# Fitting a nanobody to a YlbF family regulator

How can one binder satisfy both oily rings and charged side chains? This largely helical site on a YlbF family regulator from Pelotomaculum places phenylalanines, which favor burial, beside acidic residues, which need water or polar partners.

Target sequence: MSEAILNKARELGLELSNSKEFQNVREAEMRMMQNPEAQSILQEFYSLQHALQSMQAQGLPLSESQQIEFADCQKRMFNNPYINNFFQAQEKFETILDQVNKIISDFIGIGGGCGSEDECHPGHDCGCGCS

Starting nanobody: QVQLVESGGGSVQAGGSLRLSCAASGQTFNVRTVGWFRQAPGKEREGVAALNLNYGFLYYADSVKGRFTVSLDNAKNTVYLQMNSLKPEDTALYYCAASTRSTSEALEEEKYNYWGQGTQVTVSA

Predicted starting complex, target first:
């Protein structure tokens, strides 16, 4: 086991947890959960999601009225400023995670497709890296 | 790093049904959203349906609401598009796409990092 690699992973984890982007997610989540309207919308959404997941597990398609009800609830969720702010913050943090994964992949040569698909084929030694 | 393979396309008469599958392989741990797009000849590619894997959000284009259903089989790393009450206007090349982001704009193709090759759906009158 390489303790040096694991120690660097722990250092990276600490930096991510202390990052502005992660702290923004945590702060937005706290504000969202403290807002009664946001809580009510989230509770309604997860109740609907649970009911629909039961139908989908049985292979049943969603009815038109169920799709409309879910879409209306989801629209109210994204129109709520606290919920919307949470998802915007989450997307920014996910961008940081993508960049970290790209850096790692660039160093060990795993992350690459080409920027142009016509230059890379299965079974070829493709020197293409995709950022 | 993520490979997407669509299947289940074919020809069907109007009013019929098809079920498209999108099997994902490779480094799928960062995939957060899966979407279905389609492109009819001479038209721009458009978002049809999408599923956020982290939060379970569902997105449908107005033209397919009530007829199409997107779902996930976690055990098989496969996303499905059930297409019912098909119309000739649904004729298109259907693509599966994956995003590493949990975007609320899930029907916008610019949000997607990985794309499949497409599967043809033809609906005859």
């Amino acid at each position: 086991m390489s303790e040096a690699i694991l120690n660097k992973a722990r250092e990276l984890g600490l930096e991510l947890s202390n990052s502005k982007e992660f702290q923004n997610v945590r702060e937005a989540e706290m504000r969202m959960m403290q807002n009664p309207e946001a809580q009510s919308i989230l509770q309604e959404f997860y109740s609907l999601q649970h009911a629909l997941q039961s139908m989908q597990a049985q292979g049943l398609p969603l009815s038109e009225s169920q799709q409309i009800e879910f879409a209306d609830c989801q629209k109210r969720m994204f129109n709520n400023p606290y919920i919307n702010n949470f998802f915007q913050a989450q997307e920014k943090f996910e961008t940081i995670l993508d960049q970290v994964n790209k850096i790692i992949s660039d160093f060990i040569g795993i992350g690459g497709g080409c920027g142009s698909e016509d230059e890379c084929h299965p079974g070829h030694d493709c020197g293409c890296g995709c950022s | 790093q993520v490979q997407l393979v669509e299947s289940g396309g074919g020809s069907v008469q109007a009013g019929g049904s098809l079920r498209l599958s999108c099997a994902a392989s490779g480094q799928t741990f960062n995939v957060r959203t899966v979407g279905w797009f389609r492109q009819a000849p001479g038209k721009e590619r458009e978002g049809v349906a999408a599923l956020n894997l982290n939060y379970g959000f569902l997105y449908y284009a107005d033209s397919v609401k009530g007829r199409f259903t997107v779902s996930l089989d976690n055990a098989k790393n496969t996303v499905y598009l059930q297409m019912n009450s098909l119309k000739p206007e649904d004729t298109a090349l259907y693509y599966c796409a994956a995003s590493t982001r949990s975007t609320s704009e899930a029907l916008e193709e610019e949000k997607y990092n990985y794309w499949g090759q497409g599967t043809q759906v033809t609906v005859s009158a």

Numbering runs sequentially along each chain, without an antibody numbering scheme. Every structure here is modelled, and every effect on binding comes from calculation rather than experiment. Each trial mutates the template, the best design so far.

## Three loops against the helices

Trial 1. Binder Phe29 in CDR1 grazes target Asn101, while Phe57 in CDR2 nestles against target Phe45, Gln74, Met77, Phe78 and Phe87. What follows when F29L/F57I makes both aliphatic?

Prediction: The pair comes out behind, with no reliable binding mode. Lost aromatic packing is plausible, but this trial cannot separate the mutations.

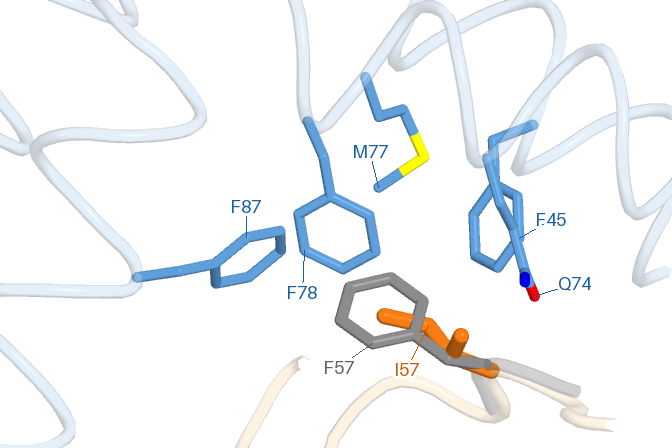
F57I beside target Phe45, Gln74, Met77, Phe78 and Phe87, with the old side chain gray, the new one orange and target residues blue, as in all close-ups. Here and below, any dashes link polar atoms that lie close in one sampled model; a bond that most other predictions lack is treated as absent in the text.

Trial 2. Binder Asn54 in CDR2 lies just within reach of target Glu94. What does the positive charge of N54K do?

Prediction: It is tolerated, without gain. The lysine only brushes target Gln90 and forms no salt bridge, and binder Arg101 loses its packing on target Glu91.

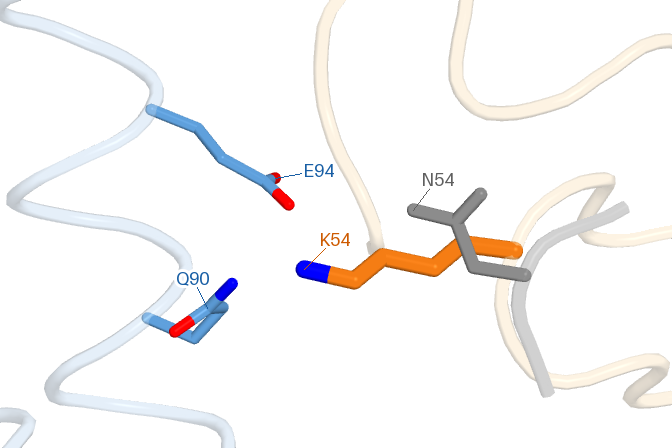
N54K with target Gln90 and Glu94.

Trial 3. Binder Leu58 in CDR2 rests on target Phe70 and hydrogen-bonds through its backbone to Gln74; Arg101 in CDR3 leans on target Glu91. How does L58Y/R101S fare?

Prediction: This design binds more weakly, and its placement is uncertain. Either the bulkier ring or the shortened CDR3 side chain could be responsible.

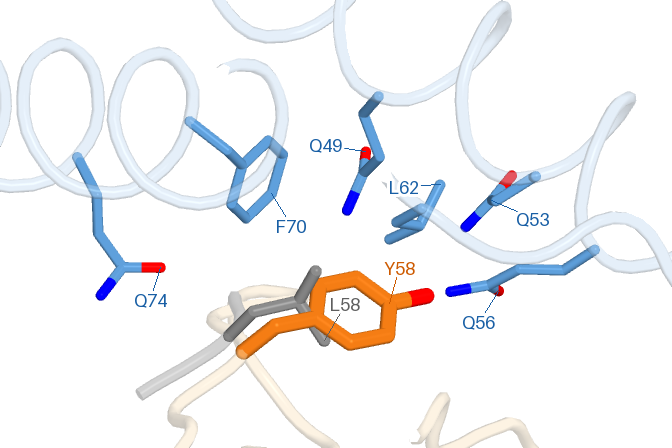
L58Y amid target Gln49, Leu62, Phe70 and Gln74.

Trial 4. Binder Gln27 in CDR1 makes glancing contact with target Ile110. What happens with the large ring of Q27W?

Prediction: The design stays level with the template. Tryptophan merely skims target Asn101, suggesting a peripheral position. Binder Gln1 and Arg101 lose their packing on target Gly111 and Glu91, respectively.

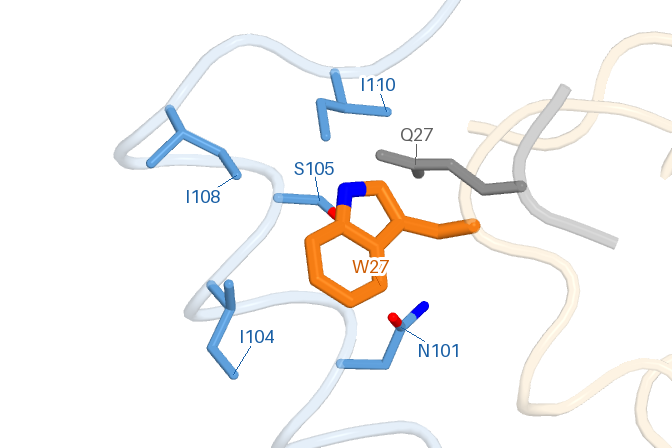
Q27W near target Asn101, Ile104 and Ile110.

Trial 5. Binder Phe29 hardly reaches target Asn101. What does F29L do alone?

Prediction: It is tolerated. Leucine finds no lasting partner, and binder Asn30, Tyr55 and Arg101 lose contacts with target Asn101, Phe86 and Glu91, respectively, at little apparent cost. Suspicion for trial 1 therefore falls on F57I or the combination.

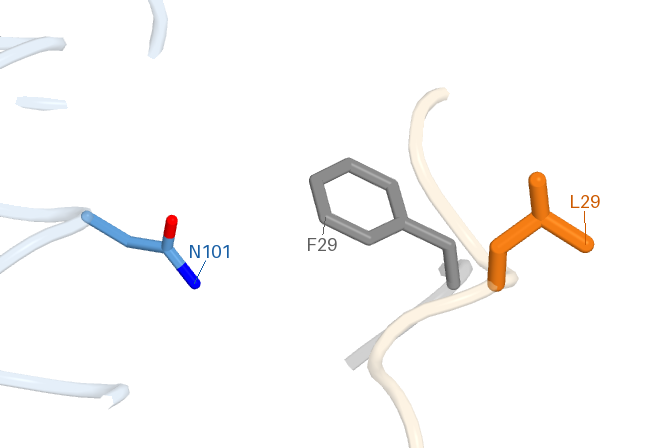
F29L beside target Asn101.

Trial 6. Binder Leu58 sits against target Phe70, its backbone bonded to Gln74. How does the site respond to L58W?

Prediction: The mutation is damaging, and no dependable pose emerges. Together with trial 3, this suggests limited room for aromatic rings here.

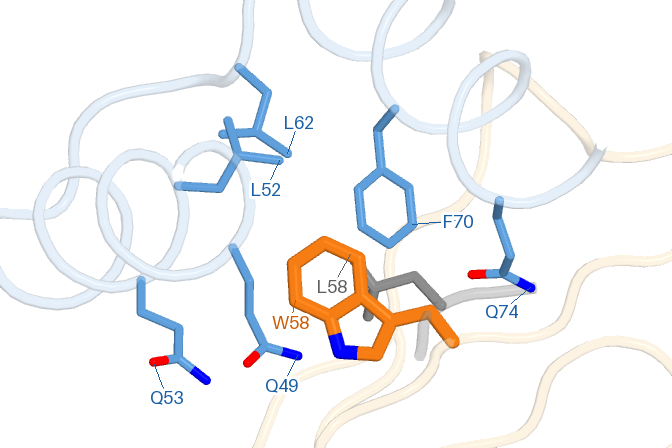
L58W amid target Gln49, Leu52, Leu62, Phe70 and Gln74.

Trial 7. Binder Tyr55 in CDR2 lies against target Phe86 and Phe87, with a backbone hydrogen bond to Gln49; binder Arg101 touches target Glu91. What comes of shrinking both with Y55V/R101N?

Prediction: The pair falls far behind, and the model cannot place it with confidence. Valine probably cannot cover the surface that tyrosine does, though R101N may share the blame.

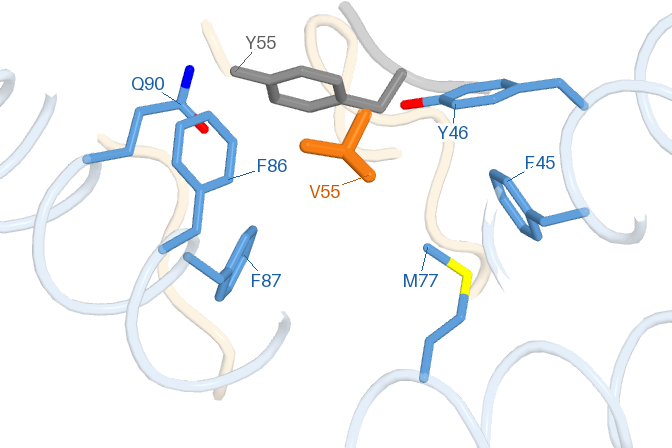
Y55V facing target Tyr46, Phe86, Phe87 and Gln90.

## Around target Phe78 and Phe87

Trial 8. Binder Ser104 in CDR3 touches target Phe78. What changes when S104F puts a ring there?

Prediction: Binding is about the same. Phenylalanine reaches target Phe78, Phe87 and Gln88, and binder Tyr55 gains a hydrogen bond to target Gln90. However, Tyr55 leaves target Phe86 and binder Arg101 leaves Glu91, so gains and losses may cancel.

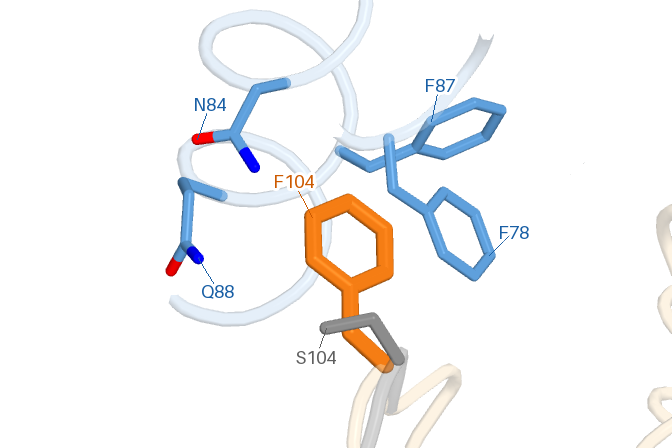
S104F with target Phe78, Asn84, Phe87 and Gln88.

Trial 9. Binder Phe57 is surrounded by target Phe45, Gln74, Met77, Phe78 and Phe87. Where does F57L leave the design?

Prediction: It comes out even. Leucine keeps these neighbors except Met77, while binder Arg101 again loses target Glu91. Aromaticity seems dispensable, and leucine may fit better than isoleucine, which branches closer to the backbone.

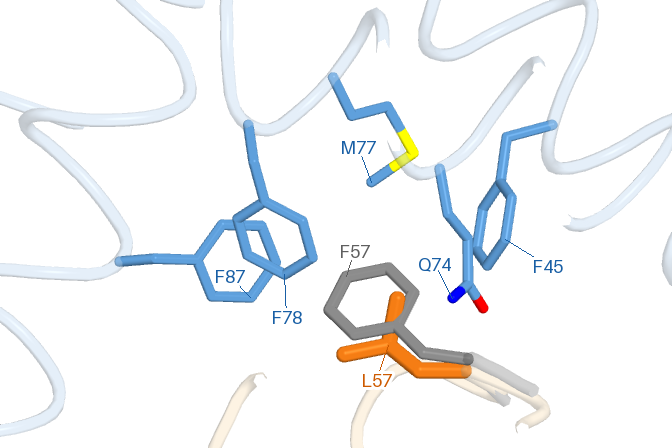
F57L among target Phe45, Gln74, Met77, Phe78 and Phe87.

Trial 10. Binder Tyr55 contacts target Gln49, Phe86 and Phe87, while Ser102 in CDR3 hydrogen-bonds to target Glu94 through both backbone and side chain. What is the effect of Y55L/S102G?

Prediction: It is severely damaging, leaving no trustworthy pose. The design gives up a ring and the serine hydroxyl, and glycine may loosen the loop; their separate costs are unknown.

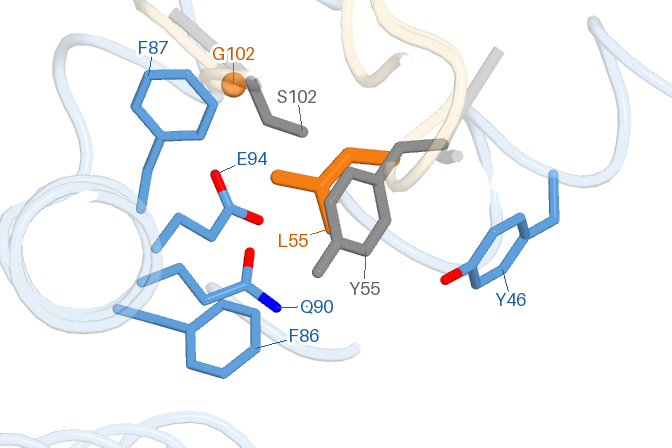
Y55L/S102G with target Phe86, Phe87, Gln90 and Glu94.

## CDR3 at target Glu94 and Asp98

Trial 11. Binder Ser102 is hydrogen-bonded to target Glu94, and Asn113, also in CDR3, has no regular partner. How does S102T/N113R compare?

Prediction: The pair comes out ahead and becomes the template. Thr102 keeps the Glu94 bonds and adds packing on target Phe87, plausibly through its extra methyl group. Arg113 forms a salt bridge with target Asp98. Either mutation or both may supply the gain, which comes despite lost hydrogen bonds from binder Asn30 to target Asn101 and binder Thr69 to target Gln67.

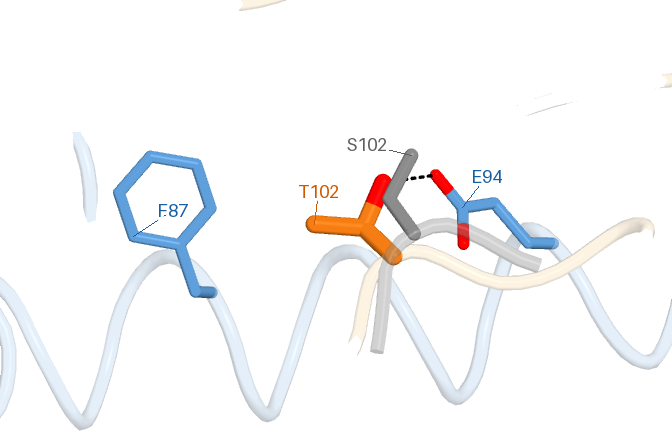
S102T with target Phe87 and Glu94.

## The CDR2 rings

Trial 12. In this template, binder Tyr59 in CDR2 rests on target Gln74. What happens when Y59F removes its hydroxyl?

Prediction: The design binds more weakly. The pose shifts, the ring settles on target Phe78, and backbone hydrogen bonds vanish from binder Tyr55 to target Gln49 and binder Val70 to target Gln56. The hydroxyl may help position the loop, although the contacts do not show how.

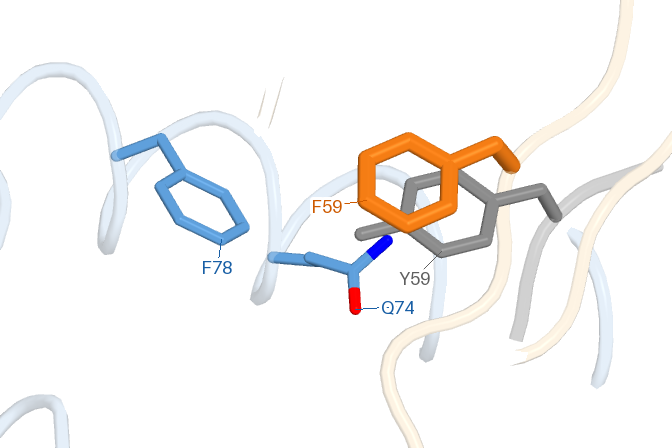
Y59F with target Gln74 and Phe78.

Trial 13. Binder Phe57 still occupies the pocket of target Phe45, Gln74, Met77, Phe78 and Phe87. What about adding a hydroxyl with F57Y?

Prediction: The design lands far behind, without a credible pose. Since phenylalanine and leucine both fit, the likely problem is an extra polar atom in a snug, oily space.

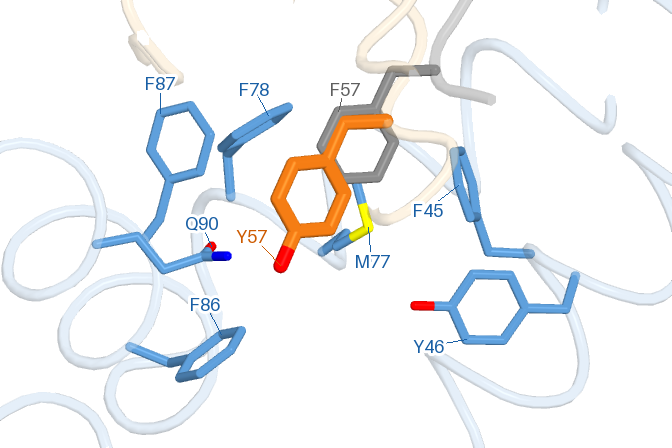
F57Y among target Phe45, Met77, Phe78, Phe86 and Phe87.

Trial 14. Binder Tyr59 leans on target Gln74. How does the smaller, polar ring of Y59H perform?

Prediction: It is damaging. Histidine only grazes target Gln74 and Phe78, and the backbone bond from binder Tyr55 to target Gln49 disappears again. Neither replacement matches tyrosine, suggesting that its full length and hydroxyl matter.

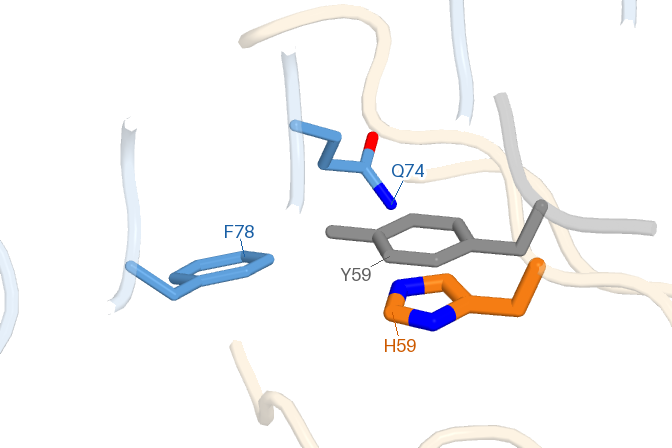
Y59H with target Gln74 and Phe78.

## CDR3 from target Phe78 to Glu91

Trial 15. Binder Ser104 contacts target Phe78. What does the long, flexible side chain of S104M do?

Prediction: The design binds much more tightly and becomes the template. Methionine spreads across target Phe78, Asn84, Phe87 and Gln88. Binder Lys111 gains a salt bridge to target Glu91, though binder Glu105 also approaches that like charge, and binder Tyr60, Gly66 and Phe68 release target Gln67. Methionine may mold to this surface better than rigid phenylalanine, although S104F was tested on an earlier template.

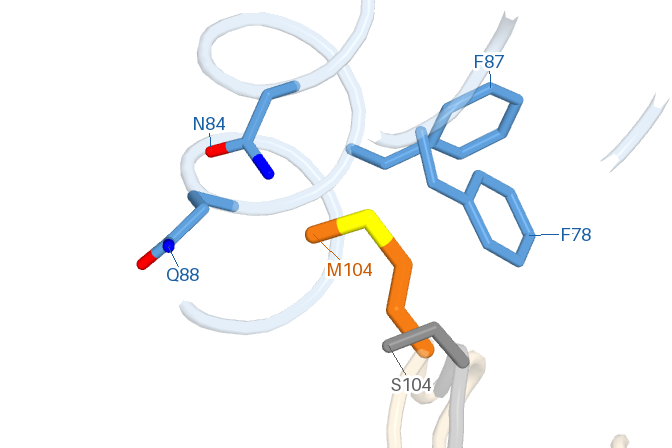
S104M with target Phe78, Asn84, Phe87 and Gln88.

Trial 16. Binder Arg101 now lies against target Glu91 and Thr95. What follows when R101V removes its charge?

Prediction: The mutation is advantageous and is kept. Valine packs on target Glu91 and Glu94, and binder Thr100 packs on target Asp98, though binder Arg113 nears the like-charged target Lys102. Arginine made no salt bridge here, so a compact nonpolar group may serve better. The serine and asparagine variants came with other mutations and cannot be judged alone.

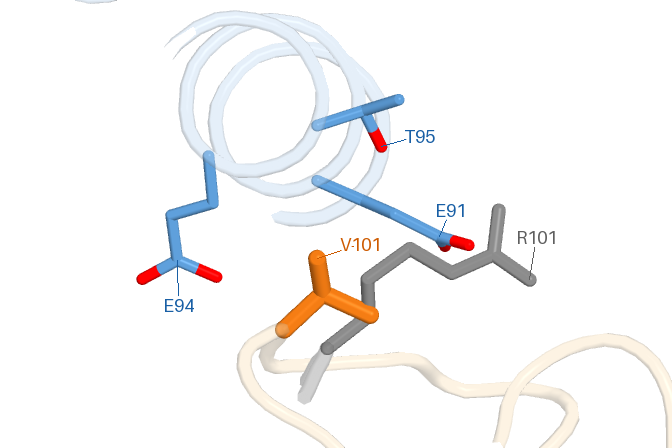
R101V with target Glu91, Glu94 and Thr95.

## The whole interface

The best design carries R101V/S102T/S104M/N113R, all in CDR3. It comes out far ahead of the start in the prediction, with a confidently modelled interface.

Final nanobody: QVQLVESGGGSVQAGGSLRLSCAASGQTFNVRTVGWFRQAPGKEREGVAALNLNYGFLYYADSVKGRFTVSLDNAKNTVYLQMNSLKPEDTALYYCAASTVTTMEALEEEKYRYWGQGTQVTVSA

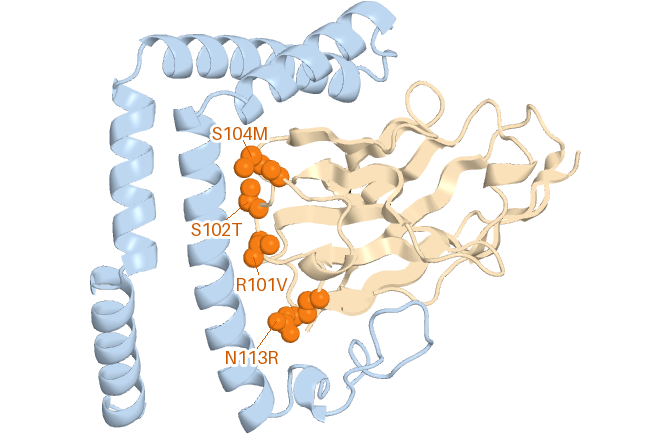
The final complex, with the target pale blue, the binder pale orange and side chains that differ from the start as orange spheres.

What does this target want? On its aromatic patch, the predictions favor phenylalanine or leucine at binder position 57, methionine at 104, leucine at 58 and tyrosine at 59. They also support keeping Tyr55, although it was only replaced in paired mutations.

Along the acidic face, they favor valine at binder position 101 and, as a pair, Thr102 bonded to target Glu94 with Arg113 bridging to Asp98. Binder Arg32 and Lys111 provide further modelled salt bridges to target Glu94 and Glu91.

The substitutions tried at binder positions 27, 29 and 54 offer no predicted gain. The predictions argue against tyrosine at 57, bulky rings at 58, phenylalanine or histidine at 59, and assuming that a positive charge helps merely because an acid is nearby.